# A nanobody on the helices of a MazG-like protein

The starting design is a nanobody that sits with all three binding loops, CDR1 to CDR3, against a helical face of its target, a MazG-like nucleotide pyrophosphohydrolase family protein from Bacillaceae. Every structure and binding effect described here is predicted, and none is measured.

Target sequence: MSDKNIVTETQESFYIYIERVARGAMNIAEKIREEQVGEAMNMIADFSEGVMWISQVIELMKNQNYKIDIDPTKLNEFLSEINEGLEREDYVIVADLFEYEIHPFFKQSQGERFIFEG

Starting nanobody: EVQLVESGGGVVQPGGSLRLSCAASGFLIHLYITYWYRQAAGIERELIAAIFLNGTTHYVDSVKGRFTISRDNSENTMYLQMNSLRAEDTGLYYCARSIGISGPYRKEDVDIWGQGTLVTVSS

Predicted starting complex, target first:
């Protein structure tokens, strides 16, 4: 991950993905409230893998001396809360988590950029 | 200079096999979801297979058991092994990339397409 073009391309992809995750969080909440739980479960699994990608990119950029003001520990907290709600089959709580906590977090994160710490 | 280049298309008889390659440049292939799409004459491009960061694969029902998507990260290349080919498999095969992991993603999230490689299955 030392190629300057690859670093820049990865950062640009990250910014685009953060915007998509924000919309995705609202779509998941809507699917749950529409009682389309099977489709929502698939979308939640995809969200979880997306969170892992986000964390991986933040770490890769840190190794290249870039920092972004997005807290990856908060992402892990979201995943844990989602899993707890799903284990209890409390879909109202899961939808609320996506709409009122996850969506605003990613909406705010849309404005963040990688900064060289150099 | 980000691009995908397909190769390996050709003419085969029904029941035959082909292996398609998709070489990526300008980005690391394993950091993106990558896909094979196919386009038969007069039809929109359709997803046939996907491979995710963790190596998980997905296939549409019509190719499941016959096609295998795989990836060689050291060669920055994705592959599609096509076995037991049928006439309906004829078409242009495109590799594609979408940003990030799957999630709320659909075909409209594809941001890079290859040029396509033609597969013709005919007797």
């Amino acid at each position: 991950m030392s190629d300057k073009n690859i670093v820049t391309e990865t950062q640009e992809s990250f910014y685009i993905y953060i915007e998509r995750v924000a919309r995705g969080a609202m779509n998941i909440a809507e699917k749950i409230r529409e009682e389309q739980v099977g489709e929502a479960m698939n979308m939640i699994a995809d969200f979880s893998e997306g969170v892992m990608w986000i964390s991986q990119v933040i770490e890769l950029m840190k190794n290249q001396n870039y920092k972004i003001d997005i807290d990856p520990t908060k992402l892990n907290e979201f995943l844990s809360e989602i899993n707890e709600g799903l284990e209890r089959e409390d879909y109202v709580i899961v939808a609320d988590l996506f709409e009122y906590e996850i969506h605003p977090f990613f909406k705010q994160s849309q404005g963040e950029r990688f900064i060289f710490e150099g | 200079e980000v691009q995908l280049v397909e190769s390996g298309g050709g003419v085969v008889q029904p029941g035959g096999s082909l292996r398609l390659s998709c070489a990526a440049s300008g980005f690391l292939i394993h950091l993106y979801i990558t896909y094979w799409y196919r386009q038969a004459a007069g039809i929109e491009r359709e997803l046939i297979a996907a491979i995710f960061l963790n190596g998980t694969t997905h296939y549409v029902d019509s190719v499941k058991g016959r096609f295998t998507i795989s990836r060689d990260n050291s060669e920055n290349t994705m592959y599609l092994q096509m076995n037991s080919l049928r006439a309906e498999d004829t078409g242009l095969y495109y590799c594609a990339r979408s940003i990030g992991i799957s999630g709320p993603y659909r075909k409209e999230d594809v941001d890079i397409w290859g040029q396509g490689t033609l597969v013709t299955v005919s007797s």

Residues are numbered sequentially along each chain, without an antibody numbering scheme. In CDR1, Leu28 rests on target Ile6 and Tyr32 hydrogen-bonds to target Ser13, while Leu31 meets target Trp53 and Leu60. Leu53 of CDR2 leans on that same tryptophan.

In CDR3, Ile99 and Ile101 cover a patch around target Tyr17, and Ser102 hydrogen-bonds to target Asp46. The binder's Arg97 and Asp109 form salt bridges with target Glu9 and Arg20, respectively. Each mutant is built on the best design so far and compared with it.

## CDR1 and the area around target Ser13

The first mutant, Tyr32Thr in CDR1, is computed to be unfavorable. Tyrosine both presses against target Ser13 and hydrogen-bonds to it, whereas the mutant has no reliably predicted placement on the target. Threonine keeps a hydroxyl, but probably holds it too close to the backbone to do the same job.

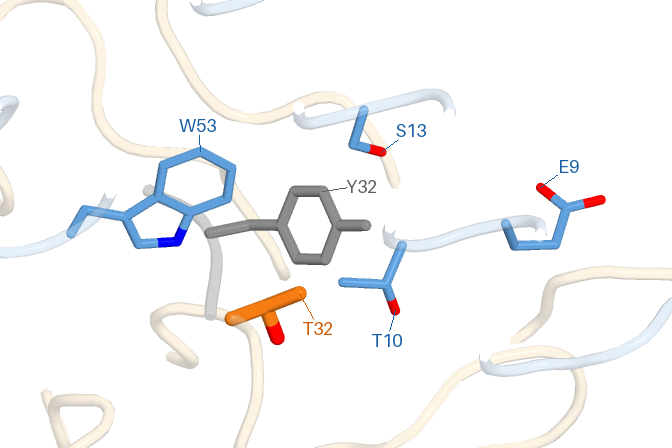
Tyr32Thr beside target Glu9, Thr10, Ser13 and Trp53, with the old side chain gray, the new one orange and the target residues blue. The close-ups each come from a single predicted structure, whose polar contacts are dashed; the text goes by what most predictions agree on, which may be fewer bonds.

Together, Phe52Tyr in CDR2 and Arg97His and Tyr105Asn in CDR3 are predicted to be damaging. Phe52 only grazes target Glu49 and Tyr105 has no stable partner, so suspicion falls on Arg97: a shorter, mostly neutral histidine is unlikely to keep its salt bridge to target Glu9. The mutant's position is uncertain, however, and no single replacement can be blamed.

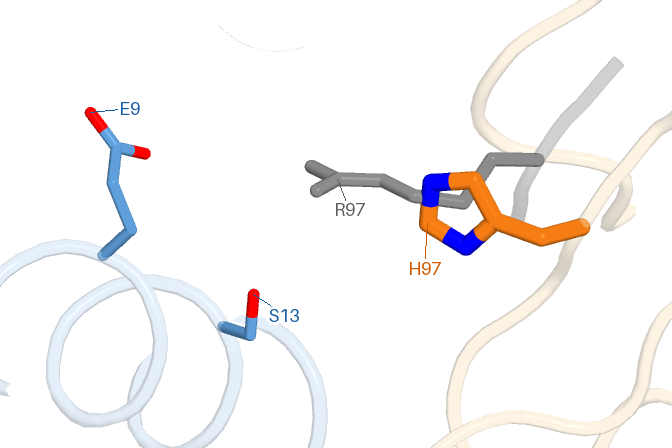
Arg97His with target Glu9 and Ser13.

Tyr32Asn is computed to be unfavorable. Asparagine can form hydrogen bonds, but it lacks the reach and flat surface that tyrosine presents to target Ser13. That explanation is an inference, since no dependable complex emerges.

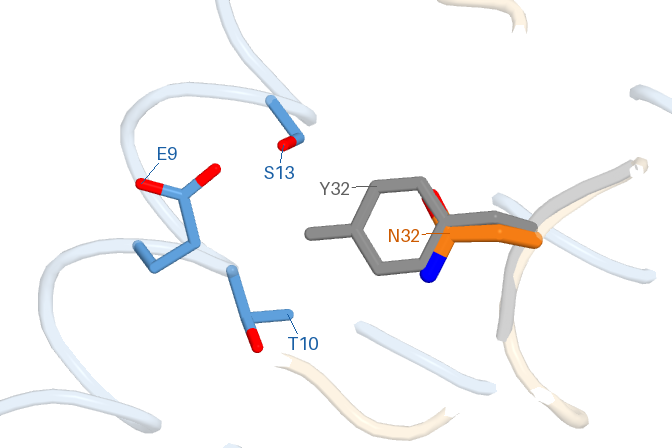
Tyr32Asn overlaid on the earlier design's pose, near target Glu9, Thr10 and Ser13.

Earlier in CDR1, Leu28Trp is predicted to be damaging. Leucine makes a simple hydrophobic contact with target Ile6, and with tryptophan the binding geometry becomes unclear. The larger, rigid ring may fit that spot poorly.

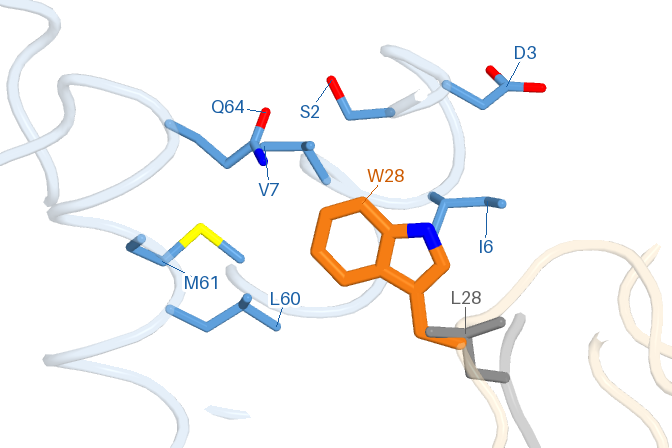
Leu28Trp among target residues including Ile6, Val7, Leu60 and Met61.

The computed effect of Tyr32His is unfavorable. Histidine offers both a ring and hydrogen-bonding atoms, yet the mutant cannot be placed with confidence. Its smaller ring may fall short of target Ser13.

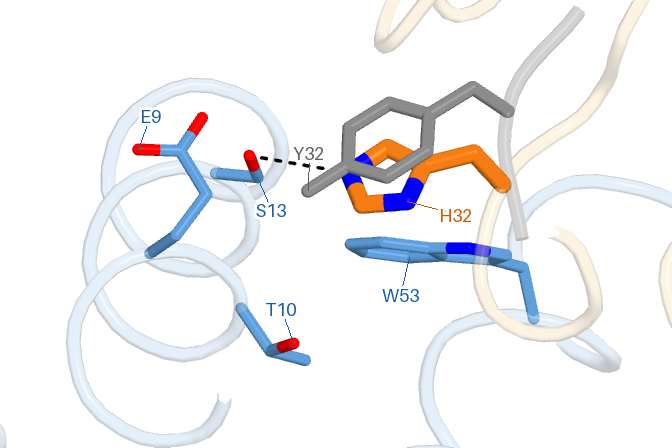
Tyr32His with target Glu9, Thr10, Ser13 and Trp53.

## Along CDR3

Gly100Phe is predicted to be tolerated, with about the same standing as the starting design. Glycine only brushes target Tyr17 and Trp53. Phenylalanine lies against target Arg20 instead, and the binder's Ser102 gains a hydrogen bond to the backbone of target Asp46. These contacts bring no clear benefit, so glycine stays.

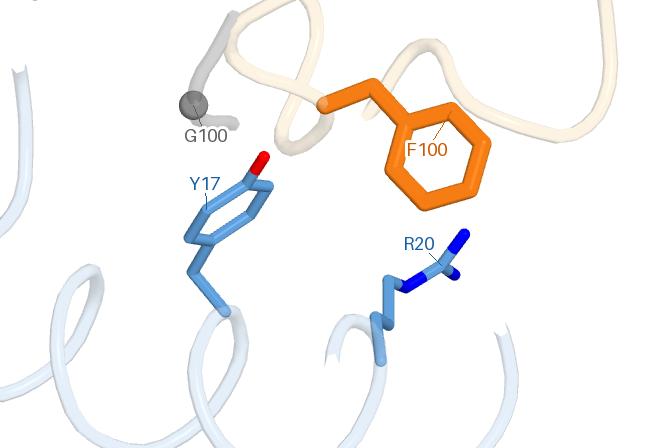
Gly100Phe near target Tyr17 and Arg20, with the old binder overlaid on the new pose.

Next door, Ile99Trp is predicted to be damaging. Isoleucine nestles against target Ser13, Ile16 and Tyr17, while the mutant yields no trustworthy arrangement. A plausible reading is that tryptophan is too bulky for this stretch of helix.

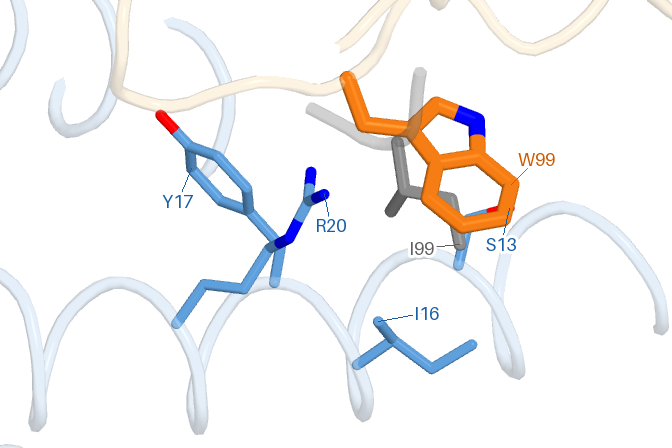
Ile99Trp with target Ser13, Ile16, Tyr17 and Arg20.

Tyr105Phe is computed to be neutral and is not kept. Neither ring makes lasting contact with the target, which may be why removing the hydroxyl matters so little.

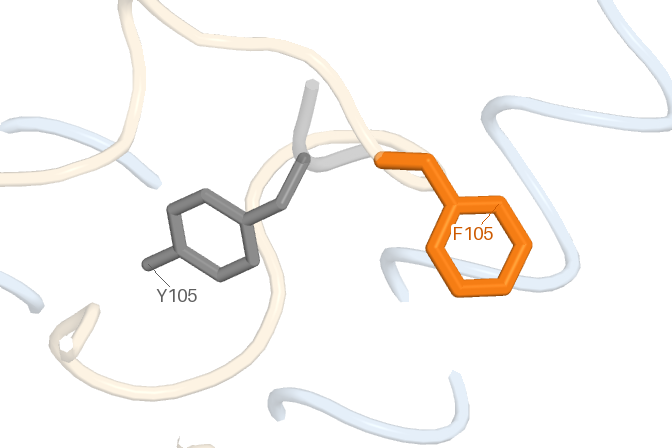
Tyr105Phe, with the old binder overlaid on the new pose and no target residue close enough to draw.

## CDR1 and the flanks of CDR3

A mutant combining Tyr32Gln, Arg97Thr and Arg106Phe is computed to be unfavorable. It removes both the ring on target Ser13 and the charge paired with target Glu9, while Arg106 has no regular contact to lose. Either loss could matter, but the replacements come together and the resulting complex is too uncertain to separate them.

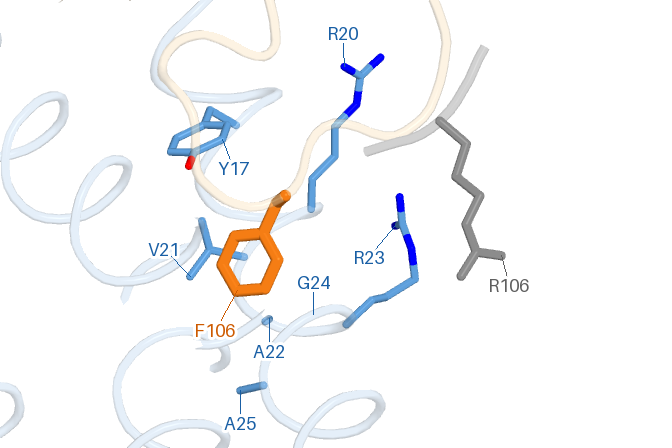
Arg106Phe overlaid on the earlier design's pose, near target residues including Tyr17, Arg20 and Val21.

Leu28Ser is predicted to be damaging. Small, polar serine probably cannot replace leucine's hydrophobic contact with target Ile6, though there is no reliable structure to confirm this.

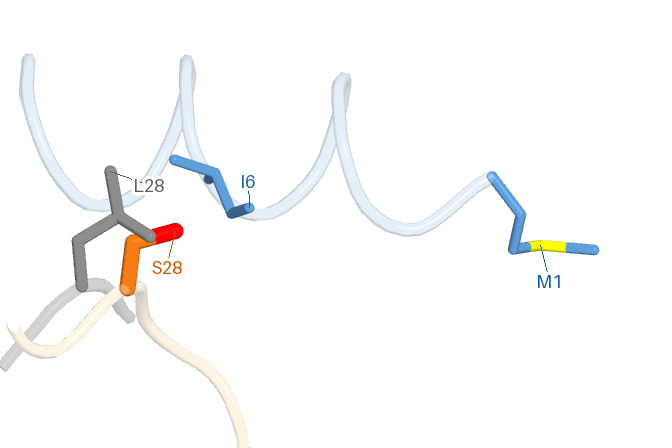
Leu28Ser with target Met1 and Ile6.

For Tyr32Trp, the computed result is unfavorable. The hydrogen bond and packing at target Ser13 give way to a poorly defined complex. Alongside the threonine, asparagine and histidine mutants, this suggests that the site suits tyrosine's particular shape, a ring with a hydroxyl at its far end.

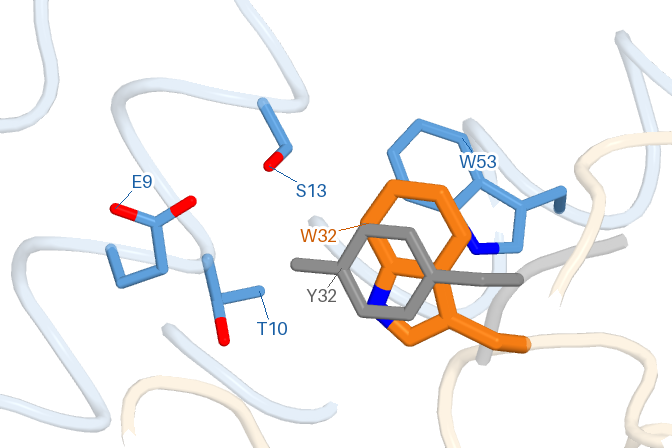
Tyr32Trp with target Glu9, Thr10, Ser13 and Trp53.

Leu28His is predicted to be damaging, and it leaves the nanobody's position in doubt. A polar ring is presumably a poor partner for target Ile6. Leucine outranks tryptophan, serine and histidine here, which points to a need for both moderate size and hydrophobicity.

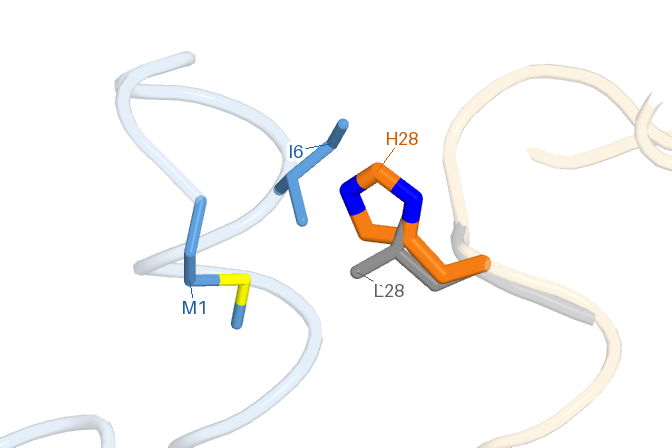
Leu28His overlaid on the earlier design's pose, beside target Met1 and Ile6.

## The acidic patch and target Trp53

In CDR2, Phe52Arg is computed to be strongly favorable. Where phenylalanine hardly reaches target Glu49, arginine forms salt bridges with both Asp46 and Glu49. These acids lie about one helical turn apart, so a long, positively charged side chain can engage them together, which probably explains the large gain. This mutant becomes the best design so far.

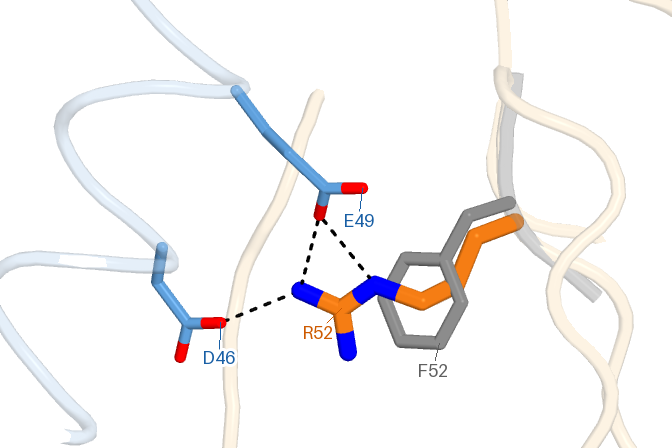
Phe52Arg with target Asp46 and Glu49.

Added to that design, Ile101Pro in CDR3 is predicted to be advantageous and is carried forward. With Arg52 present, Ile101 lies against target Asp46 and Glu49. Proline contacts target Tyr17, Glu49, Gly50 and Trp53, and its backbone hydrogen-bonds to Tyr17, much as isoleucine's does in the starting design. Its ring restricts the backbone and may steady the loop in a suitable shape.

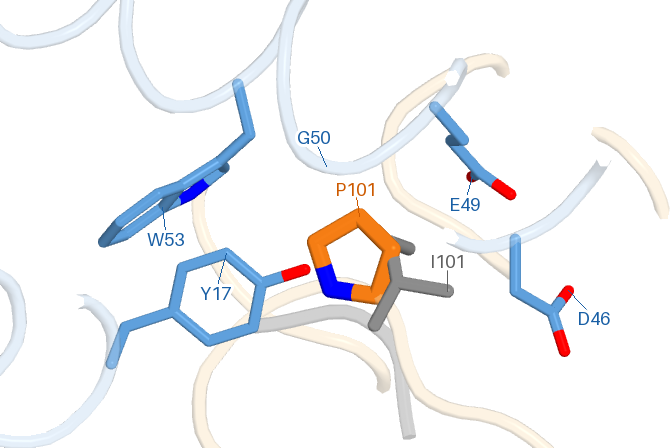
Ile101Pro with target Tyr17, Asp46, Glu49, Gly50 and Trp53.

Leu53Thr in CDR2 is computed to be favorable and joins the best design so far. Like leucine, threonine rests on target Trp53, and the neighboring binder residue Asn54 gains a hydrogen bond to target Glu49. Meanwhile, Ile99 loses its packing on target Tyr17, and the backbones of Pro101 and Gly103 lose hydrogen bonds to target Tyr17 and Asp46. A smaller, polar residue may suit the edge of the acidic patch, but this mixed exchange does not fully explain the gain.

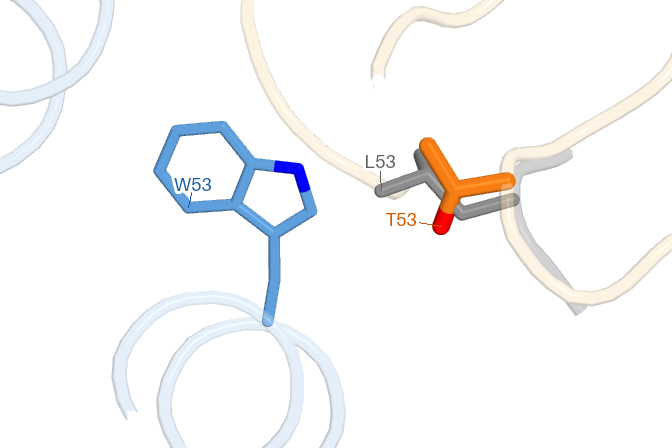
Leu53Thr beside target Trp53.

## CDR3 and the surface around target Tyr17

Ser102Phe is predicted to be tolerated, with no clear change. Serine at this stage touches target Glu49, whereas phenylalanine spreads across target Tyr17, Gly24, Ile28, Asp46 and Phe47. That largely nonpolar surface looks suited to a ring, and the contacts do not explain why no benefit follows. The replacement is not kept.

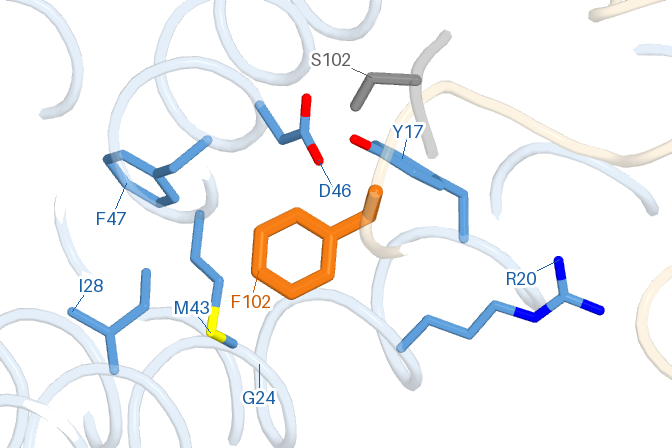
Ser102Phe near target residues including Tyr17, Ile28 and Phe47, with the old binder overlaid on the new pose.

The combination of Gly100Leu, Pro101Ile and Ser102Phe is predicted to be advantageous and becomes the best design so far. Gly100 only skims target Tyr17, but leucine covers target Tyr17, Glu49 and Trp53 and makes a backbone hydrogen bond to Arg20. It thus takes over much of proline's surface, while the restored Ile101 has only faint contact with target Arg20 and Asp46. Phe102 settles among target Tyr17, Arg20, Val21, Gly24, Met43, Asp46 and Phe47.

Contacts shift elsewhere too. The binder's Thr53 replaces Asn54 as a hydrogen-bond partner of target Glu49, and Arg52 and Asn54 both press against that acid. Ile99 loses a backbone hydrogen bond to target Arg20. Since Ser102Phe alone is neutral, the gain seems to need at least one of the other replacements, perhaps because the loop repacks as a unit.

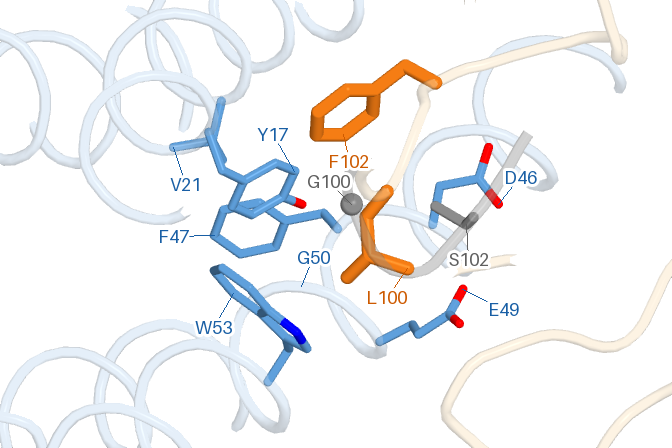
Ser102Phe and Gly100Leu near target residues including Tyr17, Val21, Phe47 and Trp53, with the old binder overlaid on the new pose.

Ile99Ser is computed to be strongly unfavorable and is not kept. Isoleucine's packing on target Ser13, Ile16 and Tyr17 disappears, leaving serine with a glancing contact to target Arg20. Ile101 picks up target Tyr17 and Trp53, but CDR2 loses its packing and the Thr53 hydrogen bond at target Glu49. Ile99 therefore looks like a hydrophobic anchor that also helps position the neighboring loop.

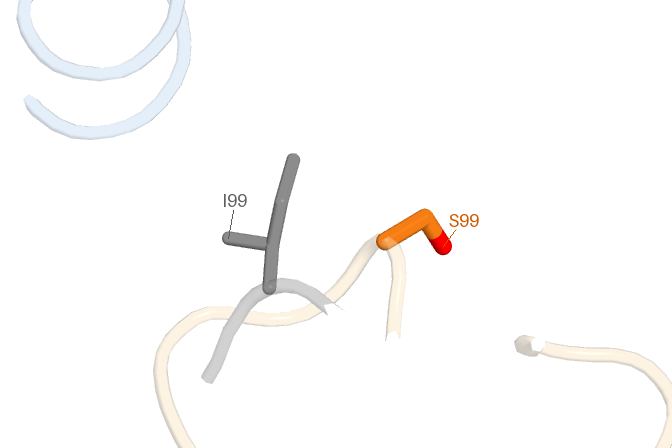
Ile99Ser, with the old binder overlaid on the new pose and no target residue near enough to draw.

## The interface as a whole

The best design overall carries Phe52Arg, Leu53Thr, Gly100Leu and Ser102Phe, with position 101 back at its original isoleucine. It is predicted to be far more favorable than the starting design, and its interface is modelled with confidence.

Final nanobody: EVQLVESGGGVVQPGGSLRLSCAASGFLIHLYITYWYRQAAGIERELIAAIRTNGTTHYVDSVKGRFTISRDNSENTMYLQMNSLRAEDTGLYYCARSILIFGPYRKEDVDIWGQGTLVTVSS

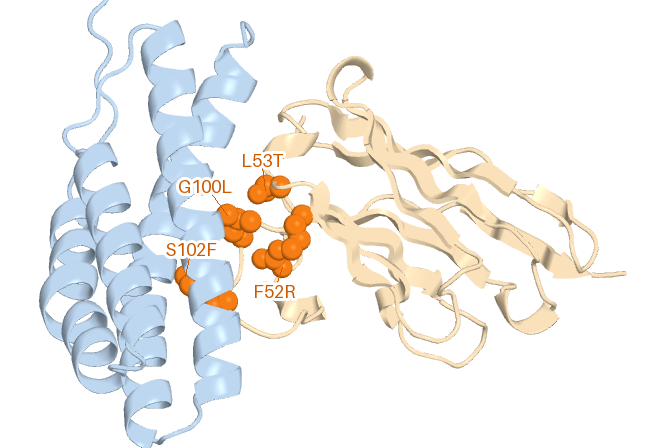
The whole final complex, with the target pale blue, the binder pale orange and the side chains that differ from the start shown as orange spheres.

On one side of the interface, the predictions favor keeping a medium-sized hydrophobic residue, Leu28, on target Ile6, and the ring and hydroxyl of Tyr32 on target Ser13. They also favor the compact, branched Ile99 against target Ser13, Ile16 and Tyr17. At all three positions, both bulky tryptophan and small polar side chains are predicted to be damaging. Arg97 appears worth keeping opposite target Glu9, although it is only ever replaced in combination.

At target Asp46 and Glu49, the predictions most clearly favor a long, positively charged side chain at binder position 52, with a small polar threonine beside it. In CDR3, they favor aliphatic Leu100 and aromatic Phe102 together with Ile101, covering the surface around target Tyr17. They give no reason to add bulk for its own sake, since a lone phenylalanine at position 100 or 102 makes new contacts without improving predicted binding.